Designing a minibinder against the putative enoyl-CoA hydratase echA8

A leucine on a strand of echA8, a putative enoyl-CoA hydratase from Burkholderiales, lies at the center of this site. The helices and a strand of an 85-residue minibinder converge on it. All structures and binding outcomes here are computed, and none is measured.

Target sequence: MSGSLHFARDPADPRIGVLTLSNAGKLNAIGVAMWRELGTLAATLDALQPTLHAVIVRGEGGDFAAGADIAEFPAHRFSTQALRDYHERLVAPALHALLATDVPLVAQIEGGCIGGGLEIAACCDLRIARRGARFGIPIAHLGFRWRPTNLRWC

Starting binder: DDDDLTVADLKDLVEFVYELHEGIKGGTITDEEFDEFQDLFVFLQVEYAKKGYPIELGGRNGWVFVDGDDDDPPITFRLNRPYLR

Co-folded model of the target and the binder:
Amino acid sequence: MSGSLHFARDPADPRIGVLTLSNAGKLNAIGVAMWRELGTLAATLDALQPTLHAVIVRGEGGDFAAGADIAEFPAHRFSTQALRDYHERLVAPALHALLATDVPLVAQIEGGCIGGGLEIAACCDLRIARRGARFGIPIAHLGFRWRPTNLRWC
Amino acid sequence: DDDDLTVADLKDLVEFVYELHEGIKGGTITDEEFDEFQDLFVFLQVEYAKKGYPIELGGRNGWVFVDGDDDDPPITFRLNRPYLR
Repeated sequence: MSGSLHFARDPADPRIGVLTLSNAGKLNAIGVAMWRELGTLAATLDALQPTLHAVIVRGEGGDFAAGADIAEFPAHRFSTQALRDYHERLVAPALHALLATDVPLVAQIEGGCIGGGLEIAACCDLRIARRGARFGIPIAHLGFRWRPTNLRWC
Repeated sequence: DDDDLTVADLKDLVEFVYELHEGIKGGTITDEEFDEFQDLFVFLQVEYAKKGYPIELGGRNGWVFVDGDDDDPPITFRLNRPYLR
């Protein structure tokens, strides 16, 4: 299994959705399938209103999403064009879908929040992070700006 | 881990974000209501920080709290979403 998303309403308060990023053994690296699933899921959230009030986004285990996305490119080709195509065709549409939903998003961050993880967290409306969380700017995502003014969170 | 926050632990935060979003969307937040949201947010920040989970609120332009120098940073209650609609 190359990573997955899990979405469910909280049993004790089903007005709250929980979206879990999972790629066990890879620090929840956001793989190709996970980016597609994220775009699809985010696009459906508005249809769950008014009973869905908000979604908590979190990682399975001890990290939010800290694995290296770039390891999923073919090992012999990491050209600038290939990285731009990856971002424009896969990552950006998923992030735009997160930004477009009318459902508030809360990122619950523990451990590493790096690369694609940081981009997902930045698209949320509010971030709550455990002390010691690590934040890193994605190398390949040139069209997205994240201000590192909160490095003390790391 | 005993220190992990559950959904129940996050309920007050989630309700805060939902209520703020609905107020902004409705276009009817009064000055008193805005002050109440600010006070509640500061209270939540302190309570979650005591548990080891500092809070960061981002806005439409990606605004976050900046660790202040001599000045209190401005608090901006803006959701990321309005510029993408």

Each round makes replacements in the binder and compares the variant with the parent sequence, the best design so far. Replacements carry forward only where stated.

Round 1. What does Y48→F/V64→I/D67→S/R81→Y do? Y48 rests on target I128, V64 grazes target W146 and N150, and D67 has no stable contact. R81 pairs with target D125, touches D102 and hydrogen-bonds to nearby backbone.

Result: Predicted binding is reduced. The binder shifts, F48 stays on target I128, and I64 meets target L118, R127 and F135. Y81 loses the arginine's contacts, which may contribute, although its effect is not isolated.

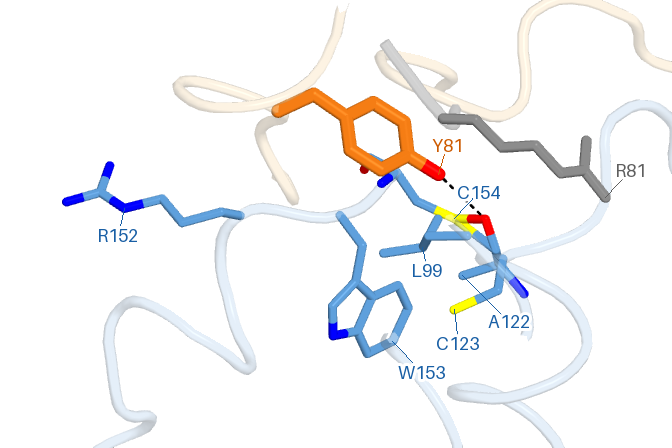
R81→Y with target L99, A122 and C123, the old binder overlaid on the new pose; close-ups show old side chains in gray, new in orange and target residues in blue. Only one of the repeated predictions is pictured each time, with dashes for its possible hydrogen bonds; some don't hold up in repeat predictions, and the text doesn't count them.

Round 2. Does F77→Y matter, at a loop position with no lasting target contact?

Result: Predicted binding is essentially unchanged. The binder moves, but Y77 also stays clear of the target, so its hydroxyl probably has little to affect.

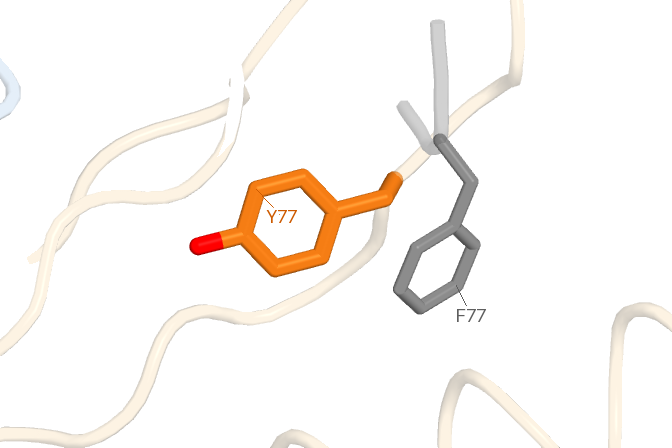
F77→Y, the old binder overlaid on the new pose, with no target residue close enough to draw.

Round 3. What follows from H21→N? This first-helix histidine lies against target D102 and P104, hydrogen-bonding to both the side chain and backbone of D102.

Result: The variant is about as good a predicted binder. N21 keeps the backbone bond and the P104 contact, suggesting that a smaller polar group suffices.

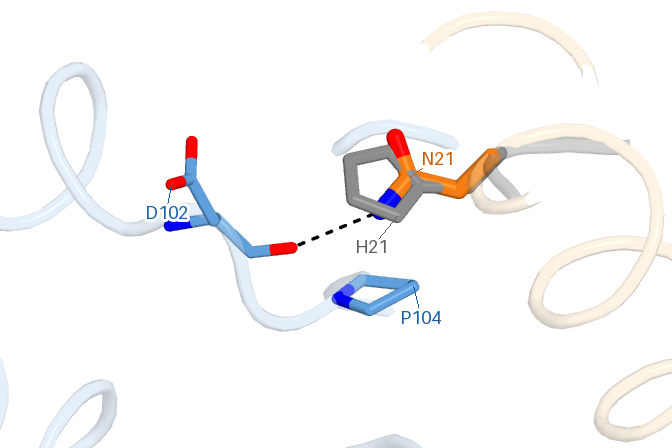
H21→N beside target D102 and P104.

Round 4. How does L13→S/H21→F/I55→V/L79→P fare? L13 and I55 both cover target L126 and I128, H21 bonds to target D102, and L79 has no regular partner.

Result: The set is predicted to impair binding severely, and no reliable binding mode emerges. Shrinking L13 and I55 plausibly uncovers the greasy patch, while phenylalanine cannot make the hydrogen bonds of H21. The causes cannot be separated.

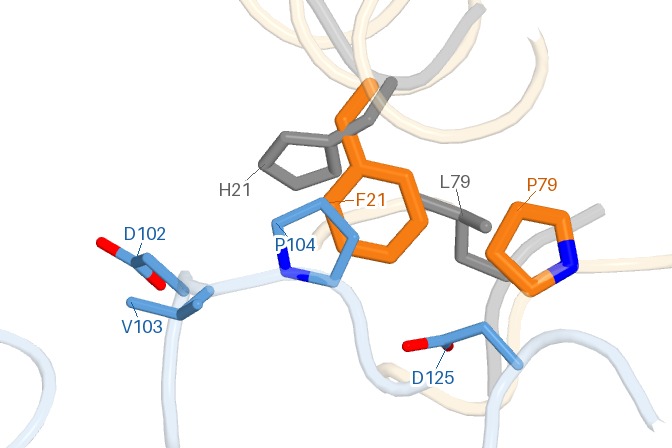
H21→F and L79→P with target D102, V103, P104 and D125.

Round 5. What about V7→Y/V14→L/Y18→L/R81→I? Both valines sit on target I16 and I56, with V7 also touching target D10. Y18 meets target H53, and R81 pairs with target D125.

Result: This is a far poorer predicted binder, with no trustworthy placement. Larger side chains at 7 and 14 may crowd the helix off the target, and I81 cannot form a salt bridge.

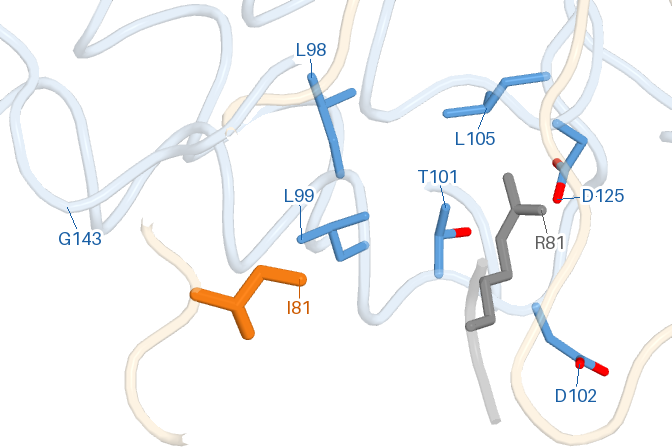
R81→I near target L99, T101, D102 and D125, the variant overlaid on the earlier pose.

Round 6. What does K11→R change? The lysine forms a salt bridge with target D13 while lying near the like-charged target R15.

Result: Predicted binding stays about level. R11 has the same attraction and repulsion, so either positive side chain seems to serve.

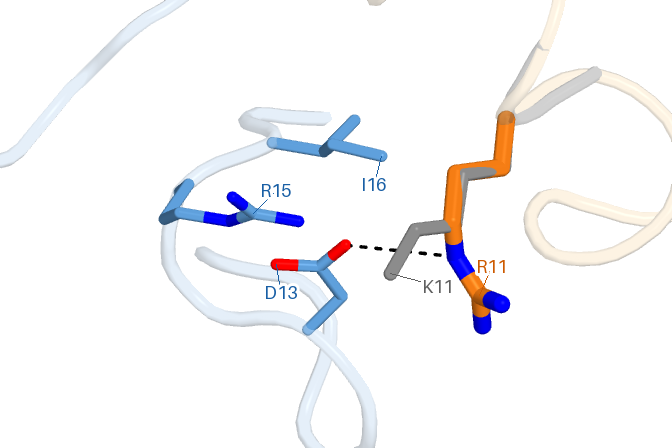
K11→R with target D13, R15 and I16.

Round 7. What comes of V7→P/V17→I/R60→K/W63→K? V7 touches target D10, I16 and I56, and V17 covers target P104, V106 and L126. The loop residues R60 and W63 have no consistent contact.

Result: Predicted binding is improved, and this variant becomes the parent sequence. P7 rests on target D10 and I56, I17 on target P104 and D125, and neither lysine engages. The binder resettles, bringing its F77 onto target A122. Proline may suit the start of the helix, and isoleucine adds nonpolar bulk, but no single replacement can be credited.

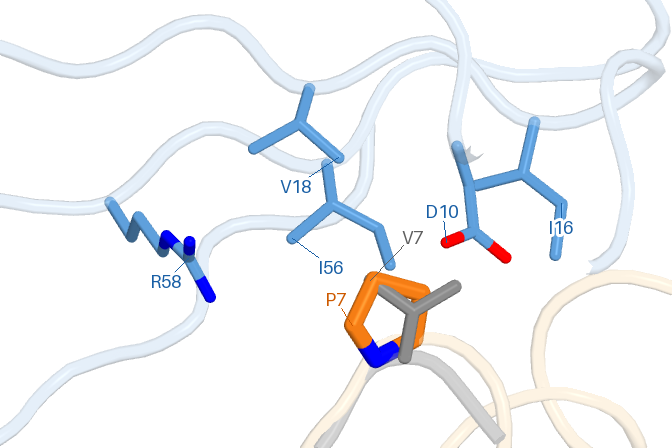
V7→P among target D10, I16, V18, I56 and R58.

Round 8. What is the effect of G59→L, at a loop glycine just past the binder's strand that holds no target contact?

Result: It is predicted to impair binding. L59 finds no partner, and the binder shifts, losing the backbone bond from its A49 to target R131. Local contacts do not explain this; the loop may need glycine's flexibility.

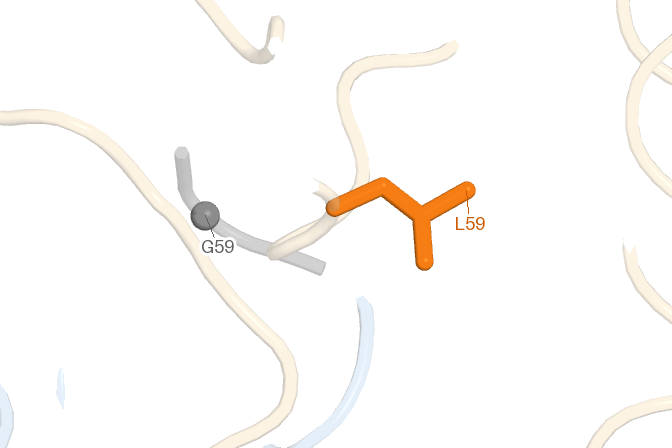
G59→L, the old binder overlaid on the new pose, with no target residue near enough to show.

Round 9. How does R81→Y behave alone? In this parent, R81 pairs with target D125 and hydrogen-bonds to the backbone of target L99 and T101.

Result: Predicted binding is little changed, although Y81 merely brushes target D125. The arginine's polar contacts appear dispensable here, which cautions against blaming their loss for rounds 1 and 5.

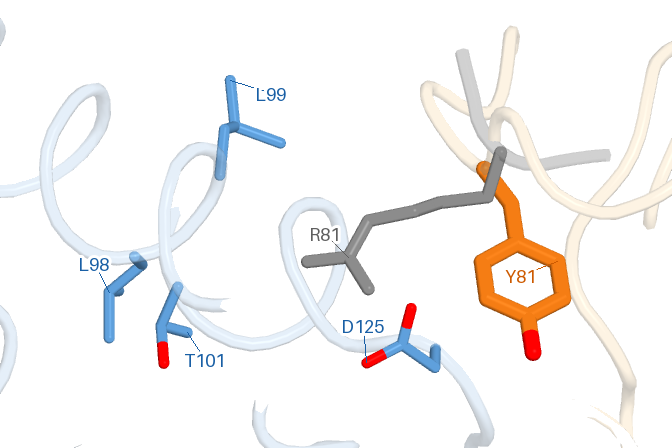
R81→Y with target L98, L99, T101 and D125.

Round 10. What happens with P54→E? This proline lies in the binder's strand, where its backbone hydrogen-bonds to that of target A129.

Result: The variant is a better predicted binder and becomes the parent sequence. E54 keeps the bond, while binder F16 and I17 settle onto target L126 and binder Y53 onto target A129. Glutamate probably fits a strand better than rigid proline does. Its charge may also suit nearby target R131, though no salt bridge to it appears.

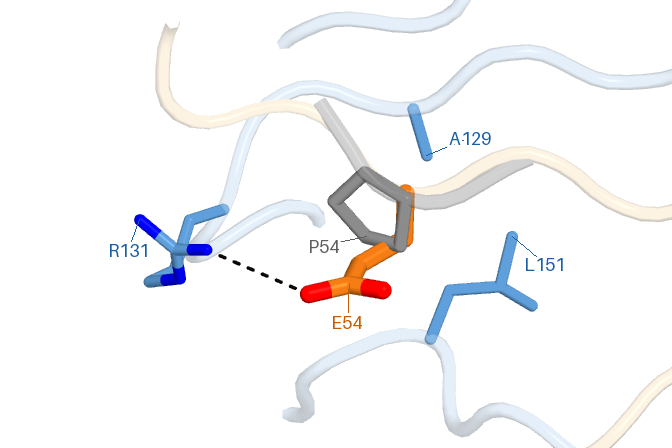
P54→E beside target A129, R131 and L151.

Round 11. Where does L13→K/V14→I/Y18→L/F77→L lead? L13 covers target L126 and I128, V14 target I16 and I56, Y18 target H53, and F77 target L118 and A122.

Result: Predicted binding is sharply reduced, leaving no dependable model of the complex. A charged lysine on the greasy patch is a likely cause, though the other replacements may contribute.

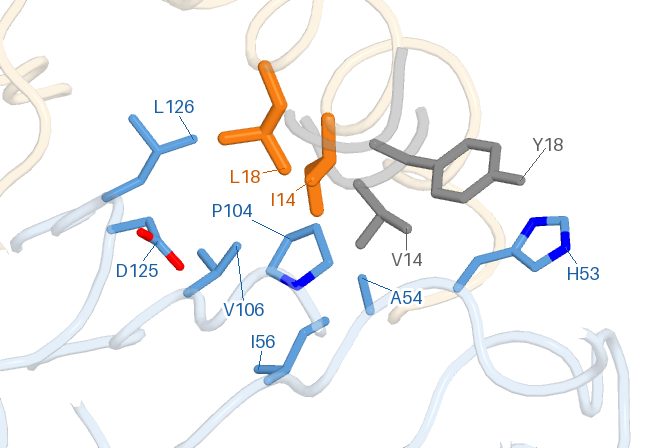
V14→I and Y18→L with target H53, I56, P104, V106 and L126.

Round 12. How does K11→N/Y53→H/I75→T/L79→V compare? K11 pairs with target D13, and Y53 lies across target I128, A129 and R130. I75 and L79 only skim target I137 and A122, respectively.

Result: The variant is a much poorer predicted binder and cannot be placed with confidence. Losing the salt bridge and putting a smaller, more polar ring over target I128 could both matter.

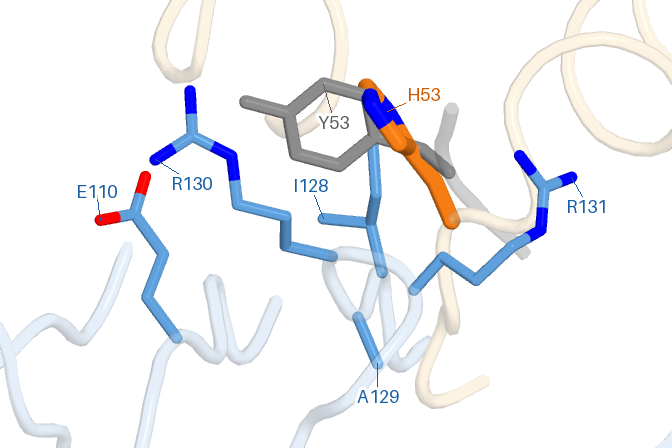
Y53→H near target E110, I128, A129, R130 and R131, the variant overlaid on the earlier pose.

Round 13. What does F16→M/I17→A/D67→N/F77→Y bring? F16 touches target L126, I17 spans target P104, D125 and L126, and F77 lies on target L118 and A122. D67 has no steady partner.

Result: Together they are predicted to impair binding. M16 still reaches target L126, but A17 hardly meets the surface and Y77 disengages. Lost nonpolar packing is the likely reason; unlike in round 2, F77 has contacts to lose.

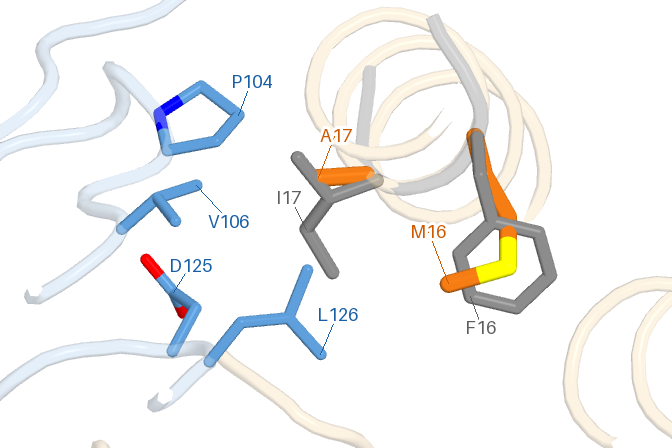
I17→A and F16→M over target P104, V106, D125 and L126.

Round 14. What does H21→N do in this parent, where the histidine touches target D102 and P104 and bonds to the backbone of D102?

Result: Predicted binding is again about the same. N21 preserves the hydrogen bond and the P104 contact, so the ring seems optional.

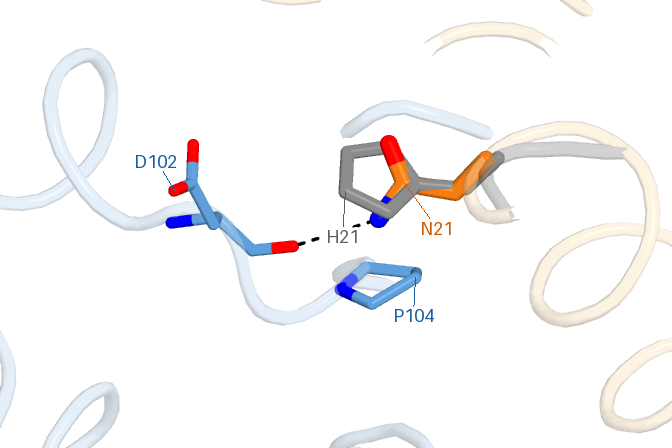
H21→N next to target D102 and P104.

Round 15. What follows from Q45→L/Y53→F/E54→K/Y83→M? Q45 has no stable contact, Y53 covers target I128 to R130, E54 bonds to the backbone of target A129, and Y83 grazes target D125.

Result: Predicted binding is reduced. F53 and K54 retain their contacts, while L45 and M83 make none that persist. The contacts explain little, though K54 may be repelled by target R131.

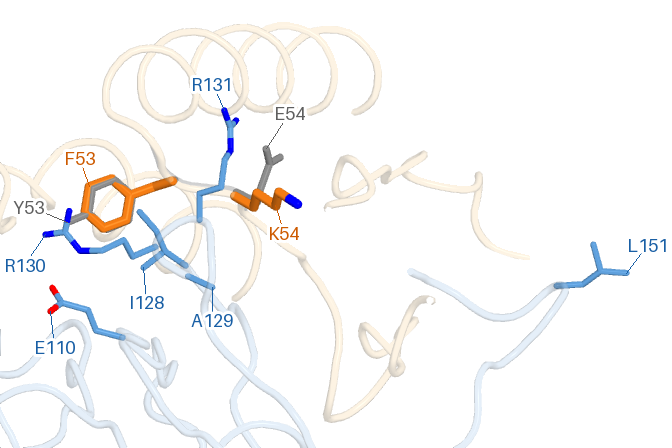
Y53→F and E54→K with target E110, I128, A129, R130 and R131.

Round 16. What about E54→P/V64→I/V66→R/D69→T? E54 makes the backbone bond to target A129. Both valines lightly touch target F135, V64 also skims target R127, and D69 has no fixed partner.

Result: This is a far poorer predicted binder. P54 keeps its bond, but I64 moves to target L151 and W153, and R66 grazes target T149. Undoing round 10 probably accounts for part of the loss, and the displaced loop may add to it.

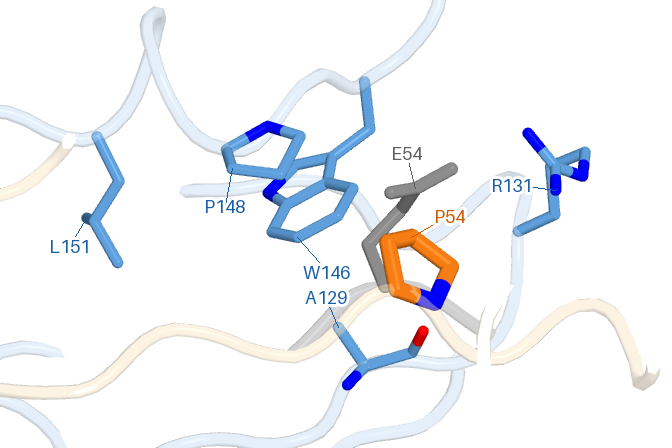
E54→P with target A129, R131, W146, P148 and L151.

Round 17. How does Y18→E affect a position whose ring leans on target H53?

Result: It is predicted to impair binding. E18 still touches target H53 and even adds a hydrogen bond to it, but that apparently does not compensate for losing the broad aromatic surface.

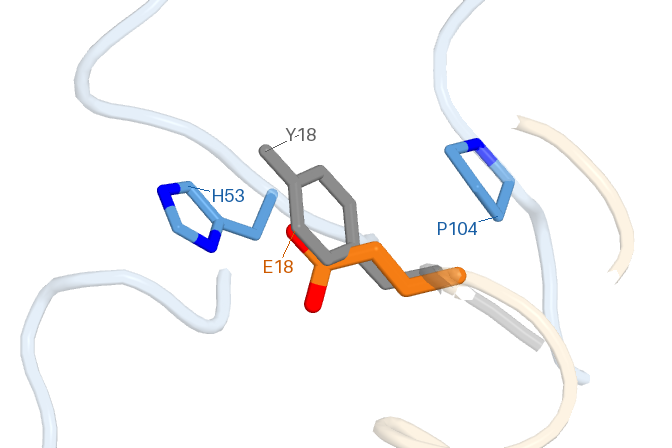
Y18→E beside target H53 and P104.

Round 18. What does G58→A do to a strand residue whose backbone bonds to that of target D125?

Result: Predicted binding is effectively unchanged. A58 keeps the bond, so there seems to be room for a methyl group.

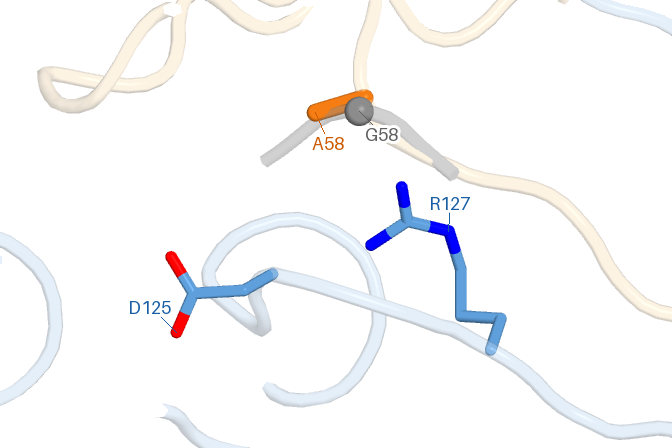
G58→A with target D125 and R127.

The best design comes from round 10 and carries V7→P/V17→I/P54→E/R60→K/W63→K. It is a far better predicted binder than the start, with a confidently modelled interface.

Final binder: DDDDLTPADLKDLVEFIYELHEGIKGGTITDEEFDEFQDLFVFLQVEYAKKGYEIELGGKNGKVFVDGDDDDPPITFRLNRPYLR

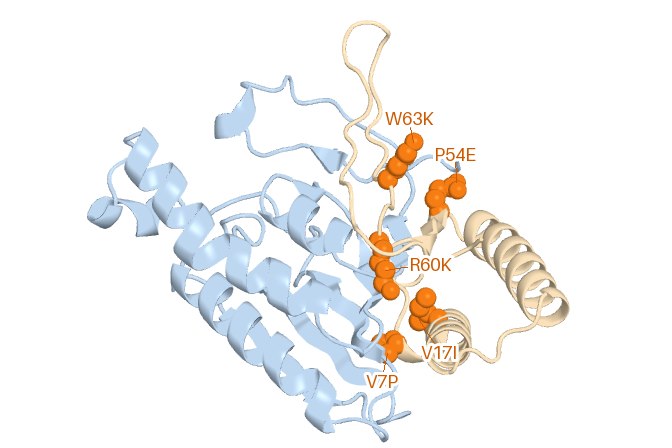
The whole final complex, with the target in pale blue, the binder in pale orange and side chains that differ from the start as orange spheres.

The predictions favor a binder that covers the target's nonpolar surface while pairing a strand with target D125 to R131. Binder L13, F16, I17, Y48, Y53 and I55 cover target L126 and I128, while P7, L10 and V14 cover the patch around target I56. F77 adds packing on target L118 and A122. Variants that shrink or charge the central side chains are poorer predicted binders, although the evidence comes from combined replacements.

Along the strand, the predictions favor glutamate over proline at binder 54, accept glycine or alanine at 58, and prefer glycine to leucine just beyond, at 59. At the rim, they favor tyrosine over glutamate at 18, against target H53. They accept lysine or arginine at 11, facing target D13, and histidine or asparagine at 21, facing the backbone of target D102, while R81 appears replaceable. The main things to avoid are polar or undersized side chains over the greasy center, proline at 54, and trading aromatic packing at 18 for a hydrogen bond.